Swapping residues in a nanobody against an HTH arsR-type protein

The target is an HTH arsR-type domain-containing protein from Actinomycetes: MLRTPTDETRLRILAWLKEPPAAADGVTADAVAERFSLPRPVAVTHLRLLEATGMLRTSRSAGRVRYHRDDVRIAEVARMFEKGW

The starting nanobody, numbered sequentially rather than by an antibody scheme: QVQLQESGGGLVQAGSSLRLACAATGSDIFILQIGWYRQAPGKQRGMVAIIGFLGGTKYADSVKGRFTISRDNAKNTVYLQMNSLKPEDTATYYCHALVVELSGDSYRYSDYWGQGTQVTVSS

Modelled complex:
Amino acid sequence: MLRTPTDETRLRILAWLKEPPAAADGVTADAVAERFSLPRPVAVTHLRLLEATGMLRTSRSAGRVRYHRDDVRIAEVARMFEKGW
Amino acid sequence: QVQLQESGGGLVQAGSSLRLACAATGSDIFILQIGWYRQAPGKQRGMVAIIGFLGGTKYADSVKGRFTISRDNAKNTVYLQMNSLKPEDTATYYCHALVVELSGDSYRYSDYWGQGTQVTVSS
């Protein structure tokens, strides 16, 4: 039974988006679902959660939403921080 | 909704080590920050160690060099390795998580706390 690992899967999505062609073009929810063998709603949930923190941003082309890394925001999140910000 | 379960506390002598664990469970959780706070009787709850989603850490000055926080993202579990324990480390240790949750088309940040685990360090 596949668990829905919350943090590991999102870390793997971020790592994958560093690699061409995903780095250049961004990815759709369908591509994430295929790449990580996820139900599409689960892939959408991961992507929306990453977008909510600002680590991904979206663009729309030909009616499709593509998710792109925001490397400035990812670097900010990578910093050590204290609860209460 | 997220649940946090601490384990690993106990009564030990000064100079000993303990390892605390905090397991996080729930559906659709995104833990942006997780860590440990402690509270001794008559004192305010204070940060001990925290770790971010991407691995950044912060420690209270009183535990630097003795305590190490680590995170197993595959298990949504955080550990606190506590070495060279002192009587001053005696406290209830609480796990805390800052979680990103989706709400319809929006999102929110939520704080979750565990029930606490007692660490007692005798002379």
């Amino acid at each position: 039974m596949l668990r829905t690992p919350t943090d590991e899967t999102r870390l793997r999505i971020l790592a994958w988006l560093k690699e061409p062609p995903a780095a250049a073009d961004g990815v759709t929810a369908d591509a994430v679902a295929e790449r990580f063998s996820l139900p599409r709603p689960v892939a959408v949930t991961h992507l929306r959660l990453l977008e909510a923190t600002g680590m991904l941003r979206t663009s729309r082309s030909a009616g499709r939403v593509r998710y792109h890394r925001d490397d400035v925001r990812i670097a900010e999140v990578a910093r050590m921080f204290e609860k209460g910000w | 909704q997220v649940q946090l379960q601490e384990s690993g506390g106990g009564l030990v002598q000064a100079g000993s080590s303990l390892r605390l664990a905090c397991a996080a469970t729930g559906s659709d959780i995104f833990i942006l920050q997780i860590g440990w706070y402690r509270q001794a009787p008559g004192k305010q709850r204070g940060m001990v160690a925290i770790i971010g989603f991407l691995g950044g850490t912060k420690y209270a000055d009183s535990v630097k060099g003795r305590f190490t926080i680590s995170r197993d993202n595959a298990k949504n579990t955080v550990y606190l390795q506590m070495n060279s324990l002192k009587p001053e480390d005696t406290a209830t240790y609480y796990c805390h998580a800052l979680v990103v949750e989706l709400s319809g088309d929006s999102y929110r940040y939520s704080d979750y706390w565990g029930q606490g685990t007692q660490v007692t360090v005798s002379s």

Every structure and binding outcome here is a computed prediction, not a measurement.

The first variant puts arginine in place of Tyr107, a CDR3 residue that packs against the target's Ala52. It is one to drop, predicted to bind far worse than the starting design. No reliable bound structure emerges. A long, positive side chain may sit poorly near the target's Arg48.

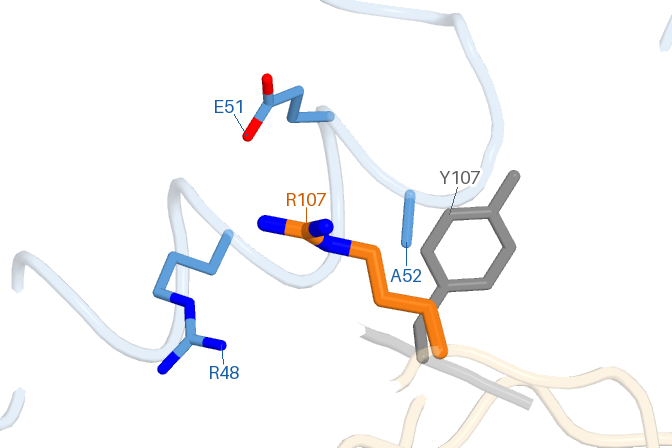
Arginine (orange) in place of Tyr107 (gray), with the target's Arg48, Glu51 and Ala52 in blue. Throughout, dashed lines are the polar contacts of just the one model drawn; only those that persist from model to model count as bonds in the text.

Also in CDR3, Leu102 rests on the target's Thr45, Arg48 and Leu49, and the next variant has valine there. The swap decreases predicted affinity. Valine keeps only the Leu49 contact, and the binder's Asp28 leaves Thr45, although its Leu32 gains Thr53. The shorter side chain probably cannot span this stretch of helix.

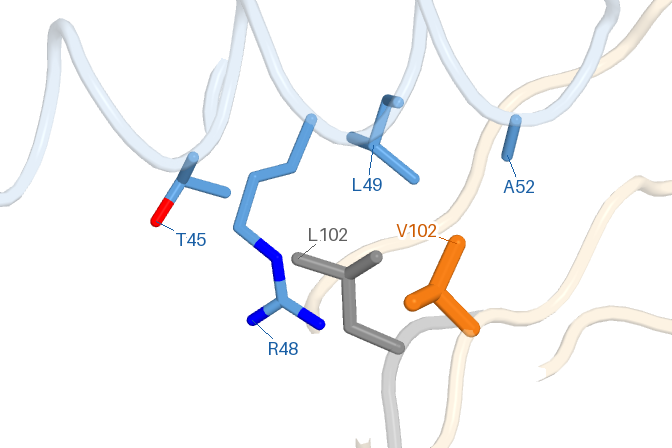
Valine in place of Leu102, beside the target's Thr45, Arg48, Leu49 and Ala52.

One variant combines isoleucine in place of Asp28 (CDR1), aspartate in place of Leu54 (CDR2) and tryptophan in place of Tyr109 (CDR3). On the target, Asp28 touches Thr45, Leu54 lies against Ile74, Val77 and Ala78, and Tyr109 grazes Ala52 and Thr53. This sequence is predicted to bind far more loosely, with no dependable placement. A charge against that hydrophobic patch could be costly, but the swaps cannot be judged separately.

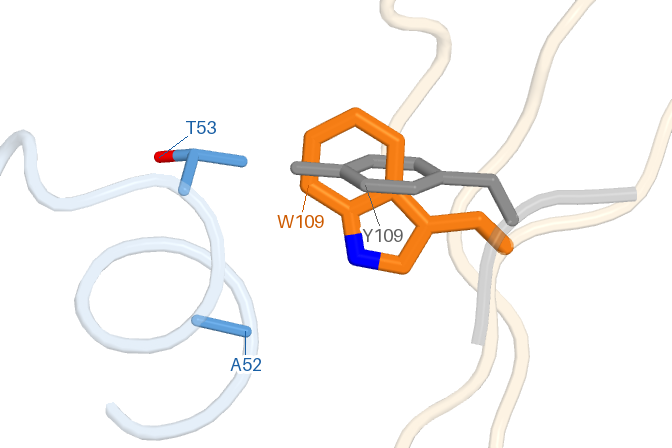
Tryptophan in place of Tyr109, overlaid on the earlier pose near the target's Ala52 and Thr53.

In CDR1, methionine goes in place of Phe30, whose ring sits among the target's Arg10, Leu49, Leu50, Thr53 and Met55. The swap helps predicted binding, and this becomes the best design so far. Methionine keeps these neighbors except Met55, and the binder's Leu98 now reaches the target's Trp85. A flexible hydrophobic chain may fit the hollow more comfortably than a rigid ring.

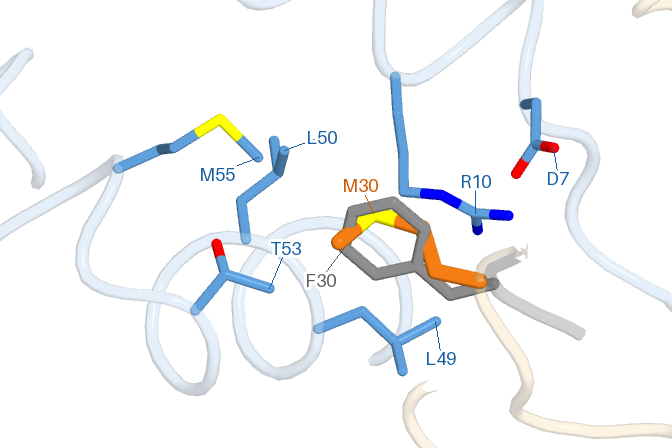
Methionine in place of Phe30, among the target's Asp7, Arg10, Leu49, Leu50, Thr53 and Met55.

Threonine is then tried in place of the new Met30, which contacts the target's Arg10, Leu49, Leu50 and Thr53. Predicted binding trails the best design so far, so methionine stays. Threonine hydrogen-bonds to Arg10 but gives up the packing, while the binder's Ile31, Phe53 and Leu54 pick up contacts. These gains apparently cannot make up for an underfilled hydrophobic hollow.

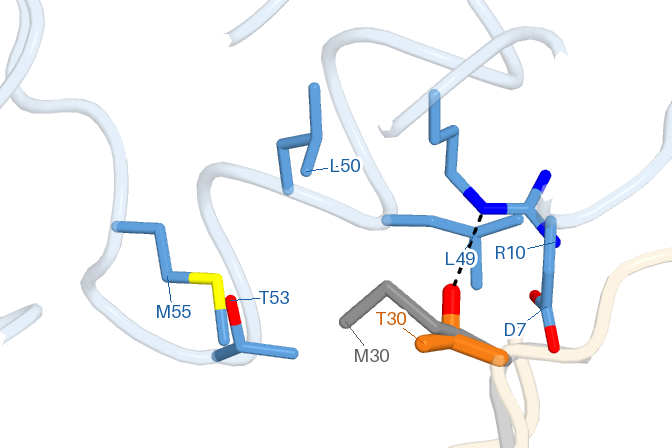
Threonine in place of Met30, with the target's Arg10, Leu49, Leu50 and Thr53.

The next variant has glutamate in place of Asp28, glycine in place of Leu102 and arginine in place of Tyr107. The old residues touch the target's helix from Thr45 to Ala52. It is another to drop, with far worse predicted binding and no trustworthy complex. Arg107 was damaging alone and glycine removes the leucine's packing, so little can be learned about Glu28.

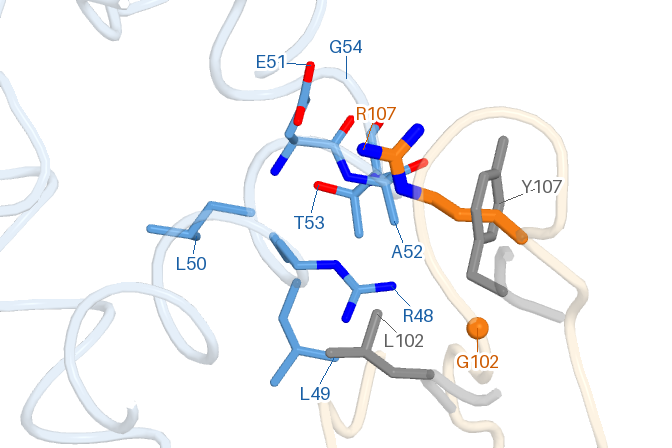
Arginine in place of Tyr107 and glycine in place of Leu102, overlaid on the earlier pose along the target's Arg48 to Gly54.

Aspartate goes in place of Gly26, a CDR1 residue that only brushes the target's Thr4. The swap leaves predicted affinity essentially unaltered and is not kept. Aspartate makes the same faint contact, suggesting that this position is too peripheral to matter much.

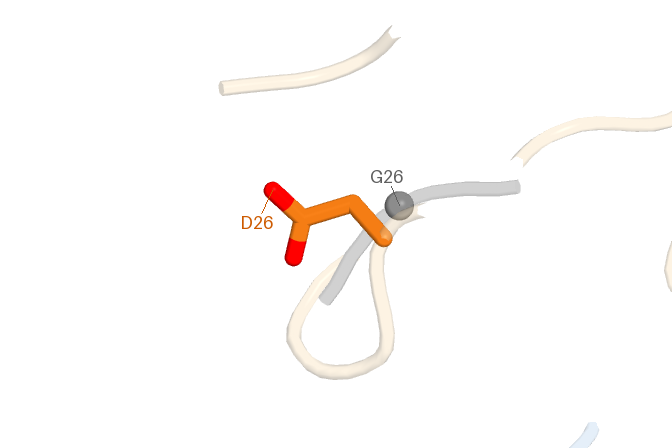
Aspartate in place of Gly26, with no target residue close enough to be drawn.

Back in CDR3, serine goes in place of Tyr107, which packs on the target's Ala52. This sequence is predicted to bind more tightly and becomes the best design so far, carrying Met30 and Ser107. Serine hardly touches Ala52, so added contact does not explain the gain. Given the arginine result, a small, uncharged residue may simply let the loop settle more easily.

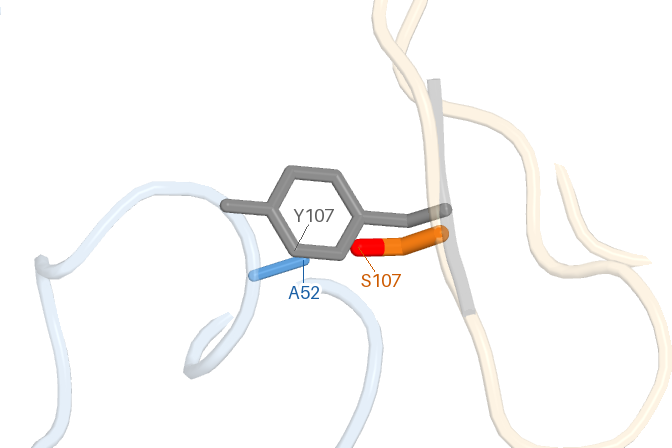
Serine in place of Tyr107, beside the target's Ala52.

Next come lysine in place of Asp28, tryptophan in place of Val100 and valine in place of Tyr109. Asp28 meets the target's Thr45, Val100 in CDR3 skims Leu49, Ala52 and Thr53, and Tyr109 now leans on Trp85. Together the swaps badly hurt predicted binding, leaving no credible bound arrangement. Charge reversal, crowding or the loss of an aromatic contact could each contribute.

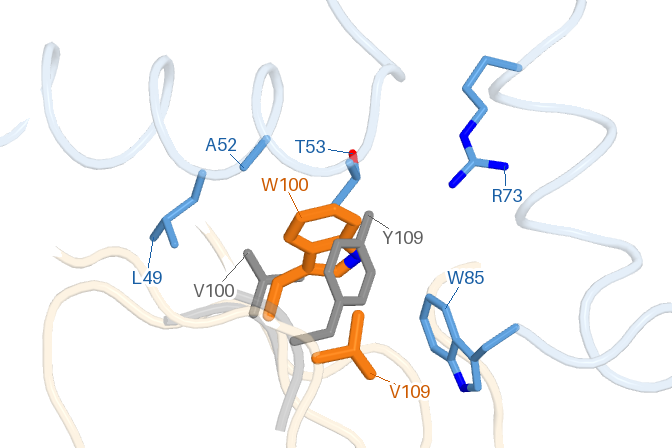
Tryptophan in place of Val100 and valine in place of Tyr109, overlaid on the earlier pose near the target's Leu49, Ala52, Thr53 and Trp85.

In CDR1, phenylalanine goes in place of Ile29, whose backbone hydrogen-bonds to the target's Arg10. Predicted binding resembles that of the best design so far, which stays as it is. The ring packs on the target's Thr4, but the backbone bond is lost. The binder's Phe53 and Asn76 gain contacts while its Ala74 loses Glu8, and these trades seem to cancel.

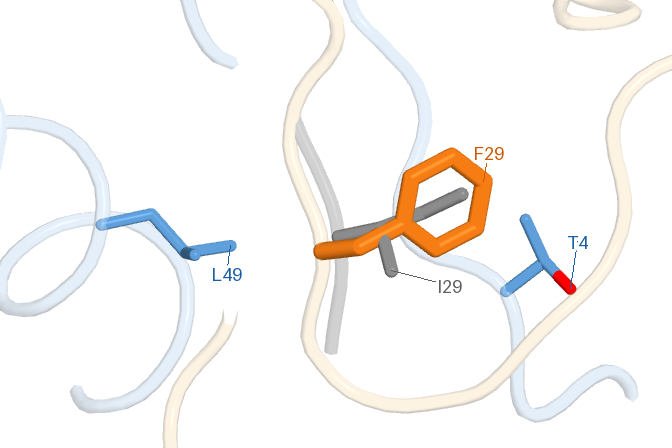
Phenylalanine in place of Ile29, with the target's Thr4 and Leu49.

Another variant has valine in place of Ile29, the residue bonded through its backbone to the target's Arg10. The prediction is no gain and no loss, so isoleucine remains. The bond survives, though the binder's Ile50 slips off the target's Phe81. This position seems to tolerate hydrophobic side chains of different sizes.

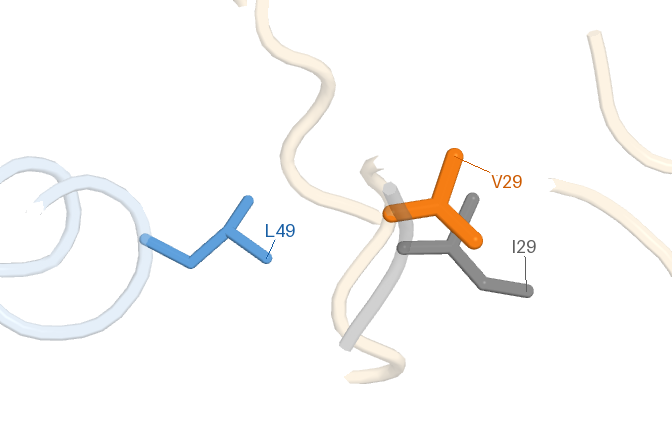
Valine in place of Ile29, near the target's Leu49.

Tryptophan goes in place of Leu102, which covers the target's Thr45, Arg48 and Leu49. The swap sharply decreases predicted affinity, and the nanobody finds no convincing position. With valine apparently too short and tryptophan probably too bulky, this site seems to call for something of leucine's size.

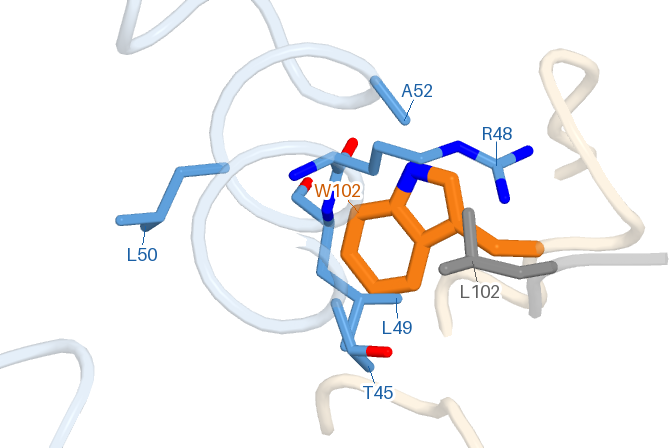
Tryptophan in place of Leu102, overlaid on the earlier pose by the target's Thr45, Arg48 and Leu49.

The following variant brings proline in place of Leu32 (CDR1), leucine in place of Phe53 (CDR2) and proline in place of Gly104 (CDR3). Leu32 touches the target's Thr53 and Trp85, Phe53 packs on Asp7, Arg10, Leu11 and Met55, and the Gly104 backbone hydrogen-bonds to Arg48. The sequence is predicted to bind far more loosely, and its placement is uncertain. Prolines could distort the loops and leucine offers less surface than phenylalanine, but no single cause can be assigned.

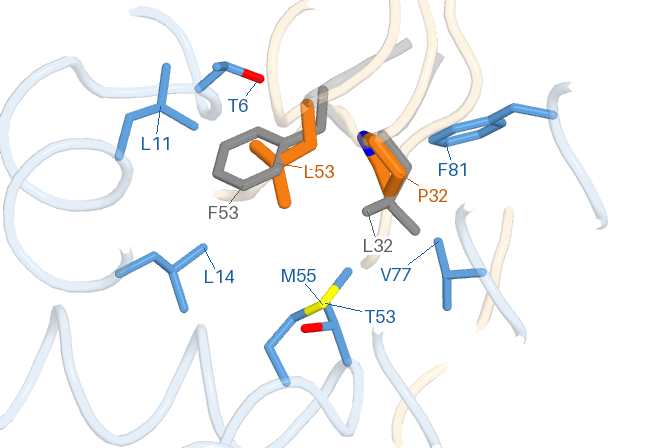
Leucine in place of Phe53 and proline in place of Leu32, near the target's Leu11, Thr53, Met55 and Phe81.

Alanine goes in place of Ser106, a CDR3 residue in glancing contact with the target's Arg48. The swap is neutral for predicted binding and is not carried forward. Alanine touches Arg48 just as lightly, so the serine hydroxyl probably contributes little.

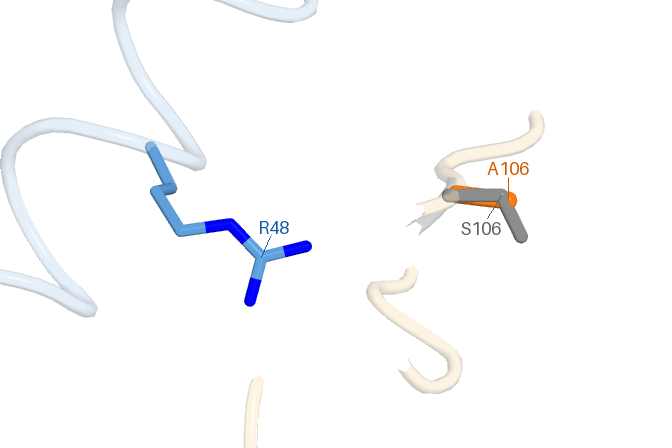
Alanine in place of Ser106, beside the target's Arg48.

One variant joins phenylalanine in place of Ile29, asparagine in place of Gly52 (CDR2) and tyrosine in place of Leu98 (CDR3). Ile29 makes its backbone bond to the target's Arg10, Gly52 is just within reach of Met80 and Phe81, and Leu98 packs on Trp85. Predicted binding surpasses the best design so far, and all three swaps are kept.

The nanobody shifts on the target. Phe29 retains the Arg10 bond, Asn52 hydrogen-bonds to the Ala78 backbone and packs on Phe81, and Tyr98 contacts both Phe81 and Trp85. The binder's Leu32 and Gln33 also gain contacts with Phe81, while its Ile50 leaves that ring, Met30 trades Thr53 for Met55, and Phe53 leaves Asp7. A closer grip on the target's C-terminal end is a plausible reason for the gain. Phe29 was neutral alone, but the share of each swap in this combination is unknown.

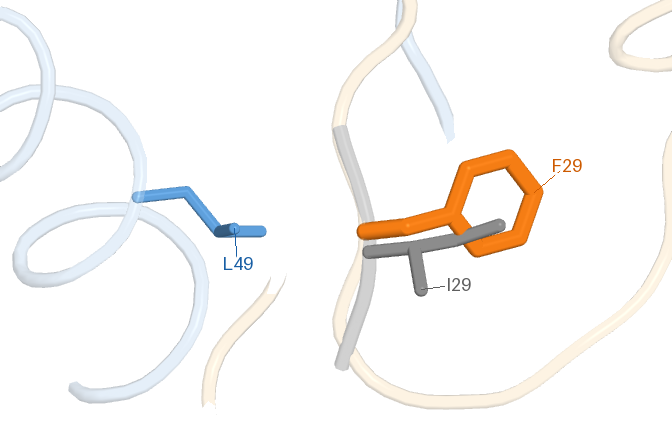
Phenylalanine in place of Ile29, near the target's Leu49.

Glutamine goes in place of Asp28, which rests against the target's Thr45. The variant brings no predicted gain or loss, so aspartate stays. Glutamine keeps the contact and adds a hydrogen bond to Thr45, and the binder's Leu32, Lys58 and Tyr109 find new partners. However, its Gln33 and Tyr37 lose hydrogen bonds to the target's backbone at Phe81, Lys83 and Trp85, which may offset those additions.

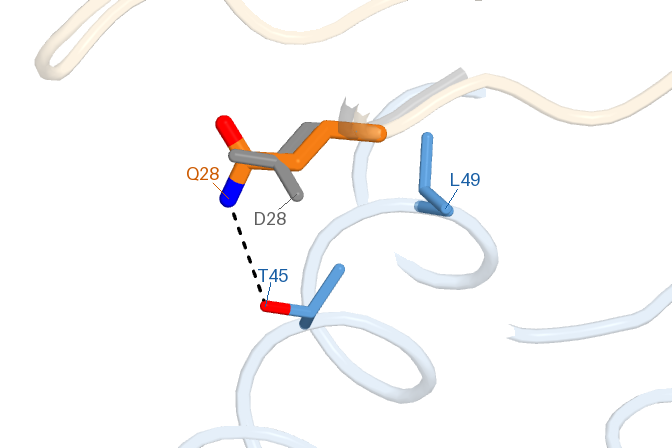
Glutamine in place of Asp28, with the target's Thr45 and Leu49.

Next are tyrosine in place of Leu32, glutamine in place of Phe53 and arginine in place of Gly104. Leu32 lies against the target's Thr53 and Phe81, Phe53 now covers Met55, Ile74, Val77 and Ala78, and Gly104 bonds through its backbone to Arg48. The swaps greatly decrease predicted affinity, and no reliable complex forms. Extra bulk, a polar group on a hydrophobic patch and a positive charge near Arg48 are all possible causes.

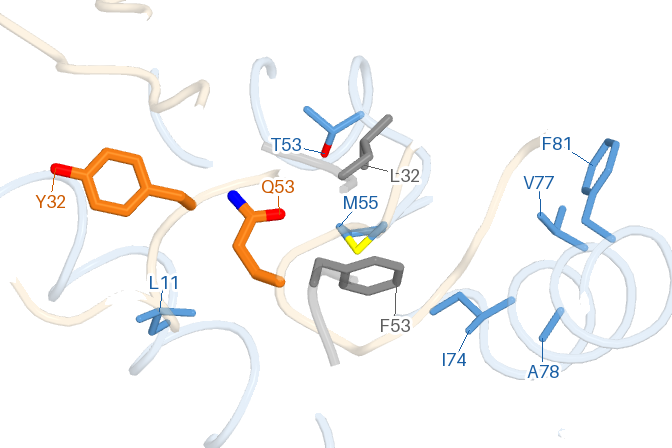
Glutamine in place of Phe53 and tyrosine in place of Leu32, near the target's Thr53, Met55, Ile74, Val77, Ala78 and Phe81.

Methionine goes in place of Leu32, which packs on the target's Thr53 and Phe81. This sequence is predicted to bind far more loosely, so leucine stays. Methionine touches the same residues, but the binder's Gln33 and Tyr37 lose their bonds to the target's backbone. The Gln28 variant lost those too without a net penalty, so the contacts do not fully explain the drop.

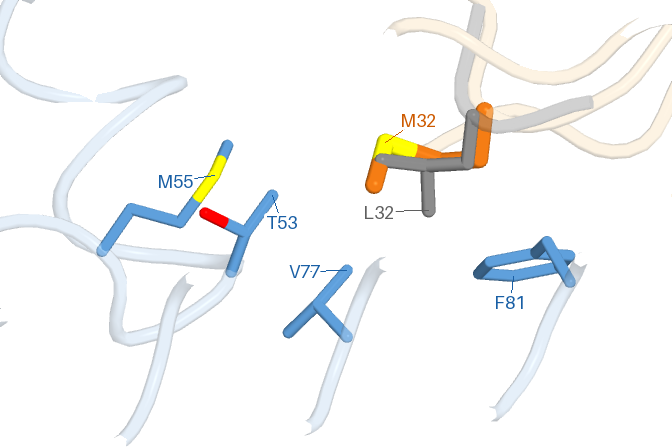
Methionine in place of Leu32, with the target's Thr53, Met55, Val77 and Phe81.

The best design overall carries Phe29, Met30, Asn52, Tyr98 and Ser107. It has a confidently modelled interface and is predicted to bind far better than the start.

Its sequence is: QVQLQESGGGLVQAGSSLRLACAATGSDFMILQIGWYRQAPGKQRGMVAIINFLGGTKYADSVKGRFTISRDNAKNTVYLQMNSLKPEDTATYYCHAYVVELSGDSSRYSDYWGQGTQVTVSS

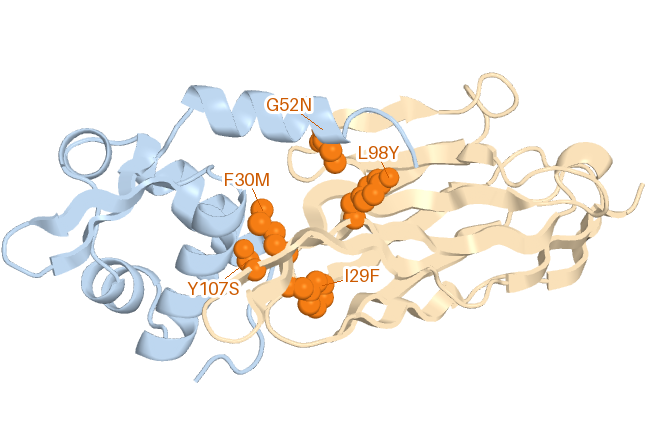
The whole final complex, with the target in pale blue, the binder in pale orange and the side chains that differ from the start as orange spheres.

Against this target, the predictions favor hydrophobic side chains of well-matched size. Methionine at binder position 30 suits the hollow by the target's Arg10, Leu49, Leu50 and Met55. Leucine is preferred at 102, against Arg48 and Leu49, and at 32, against Thr53 and Phe81. The binder's Phe53 covers the target's Met55, Ile74, Val77 and Ala78, though it was never changed alone.

The modelled interface also pairs aromatic and hydrogen-bonding groups with the target's C-terminal end. The binder's Asn52 and Tyr98, adopted together, join Gln33 and Tyr37 around Ala78, Phe81, Lys83 and Trp85. Elsewhere, the framework's Arg71 forms a salt bridge with the target's Asp7, and the backbone at binder positions 29 and 104 bonds to Arg10 and Arg48.

Small, uncharged serine is favored at binder position 107, while 26, 28, 29 and 106 tolerate the single swaps tried. The predictions argue against arginine at 107, threonine at 30, valine or tryptophan at 102, and methionine at 32. They also suggest caution in replacing several contact residues at once with charges, prolines or much larger side chains.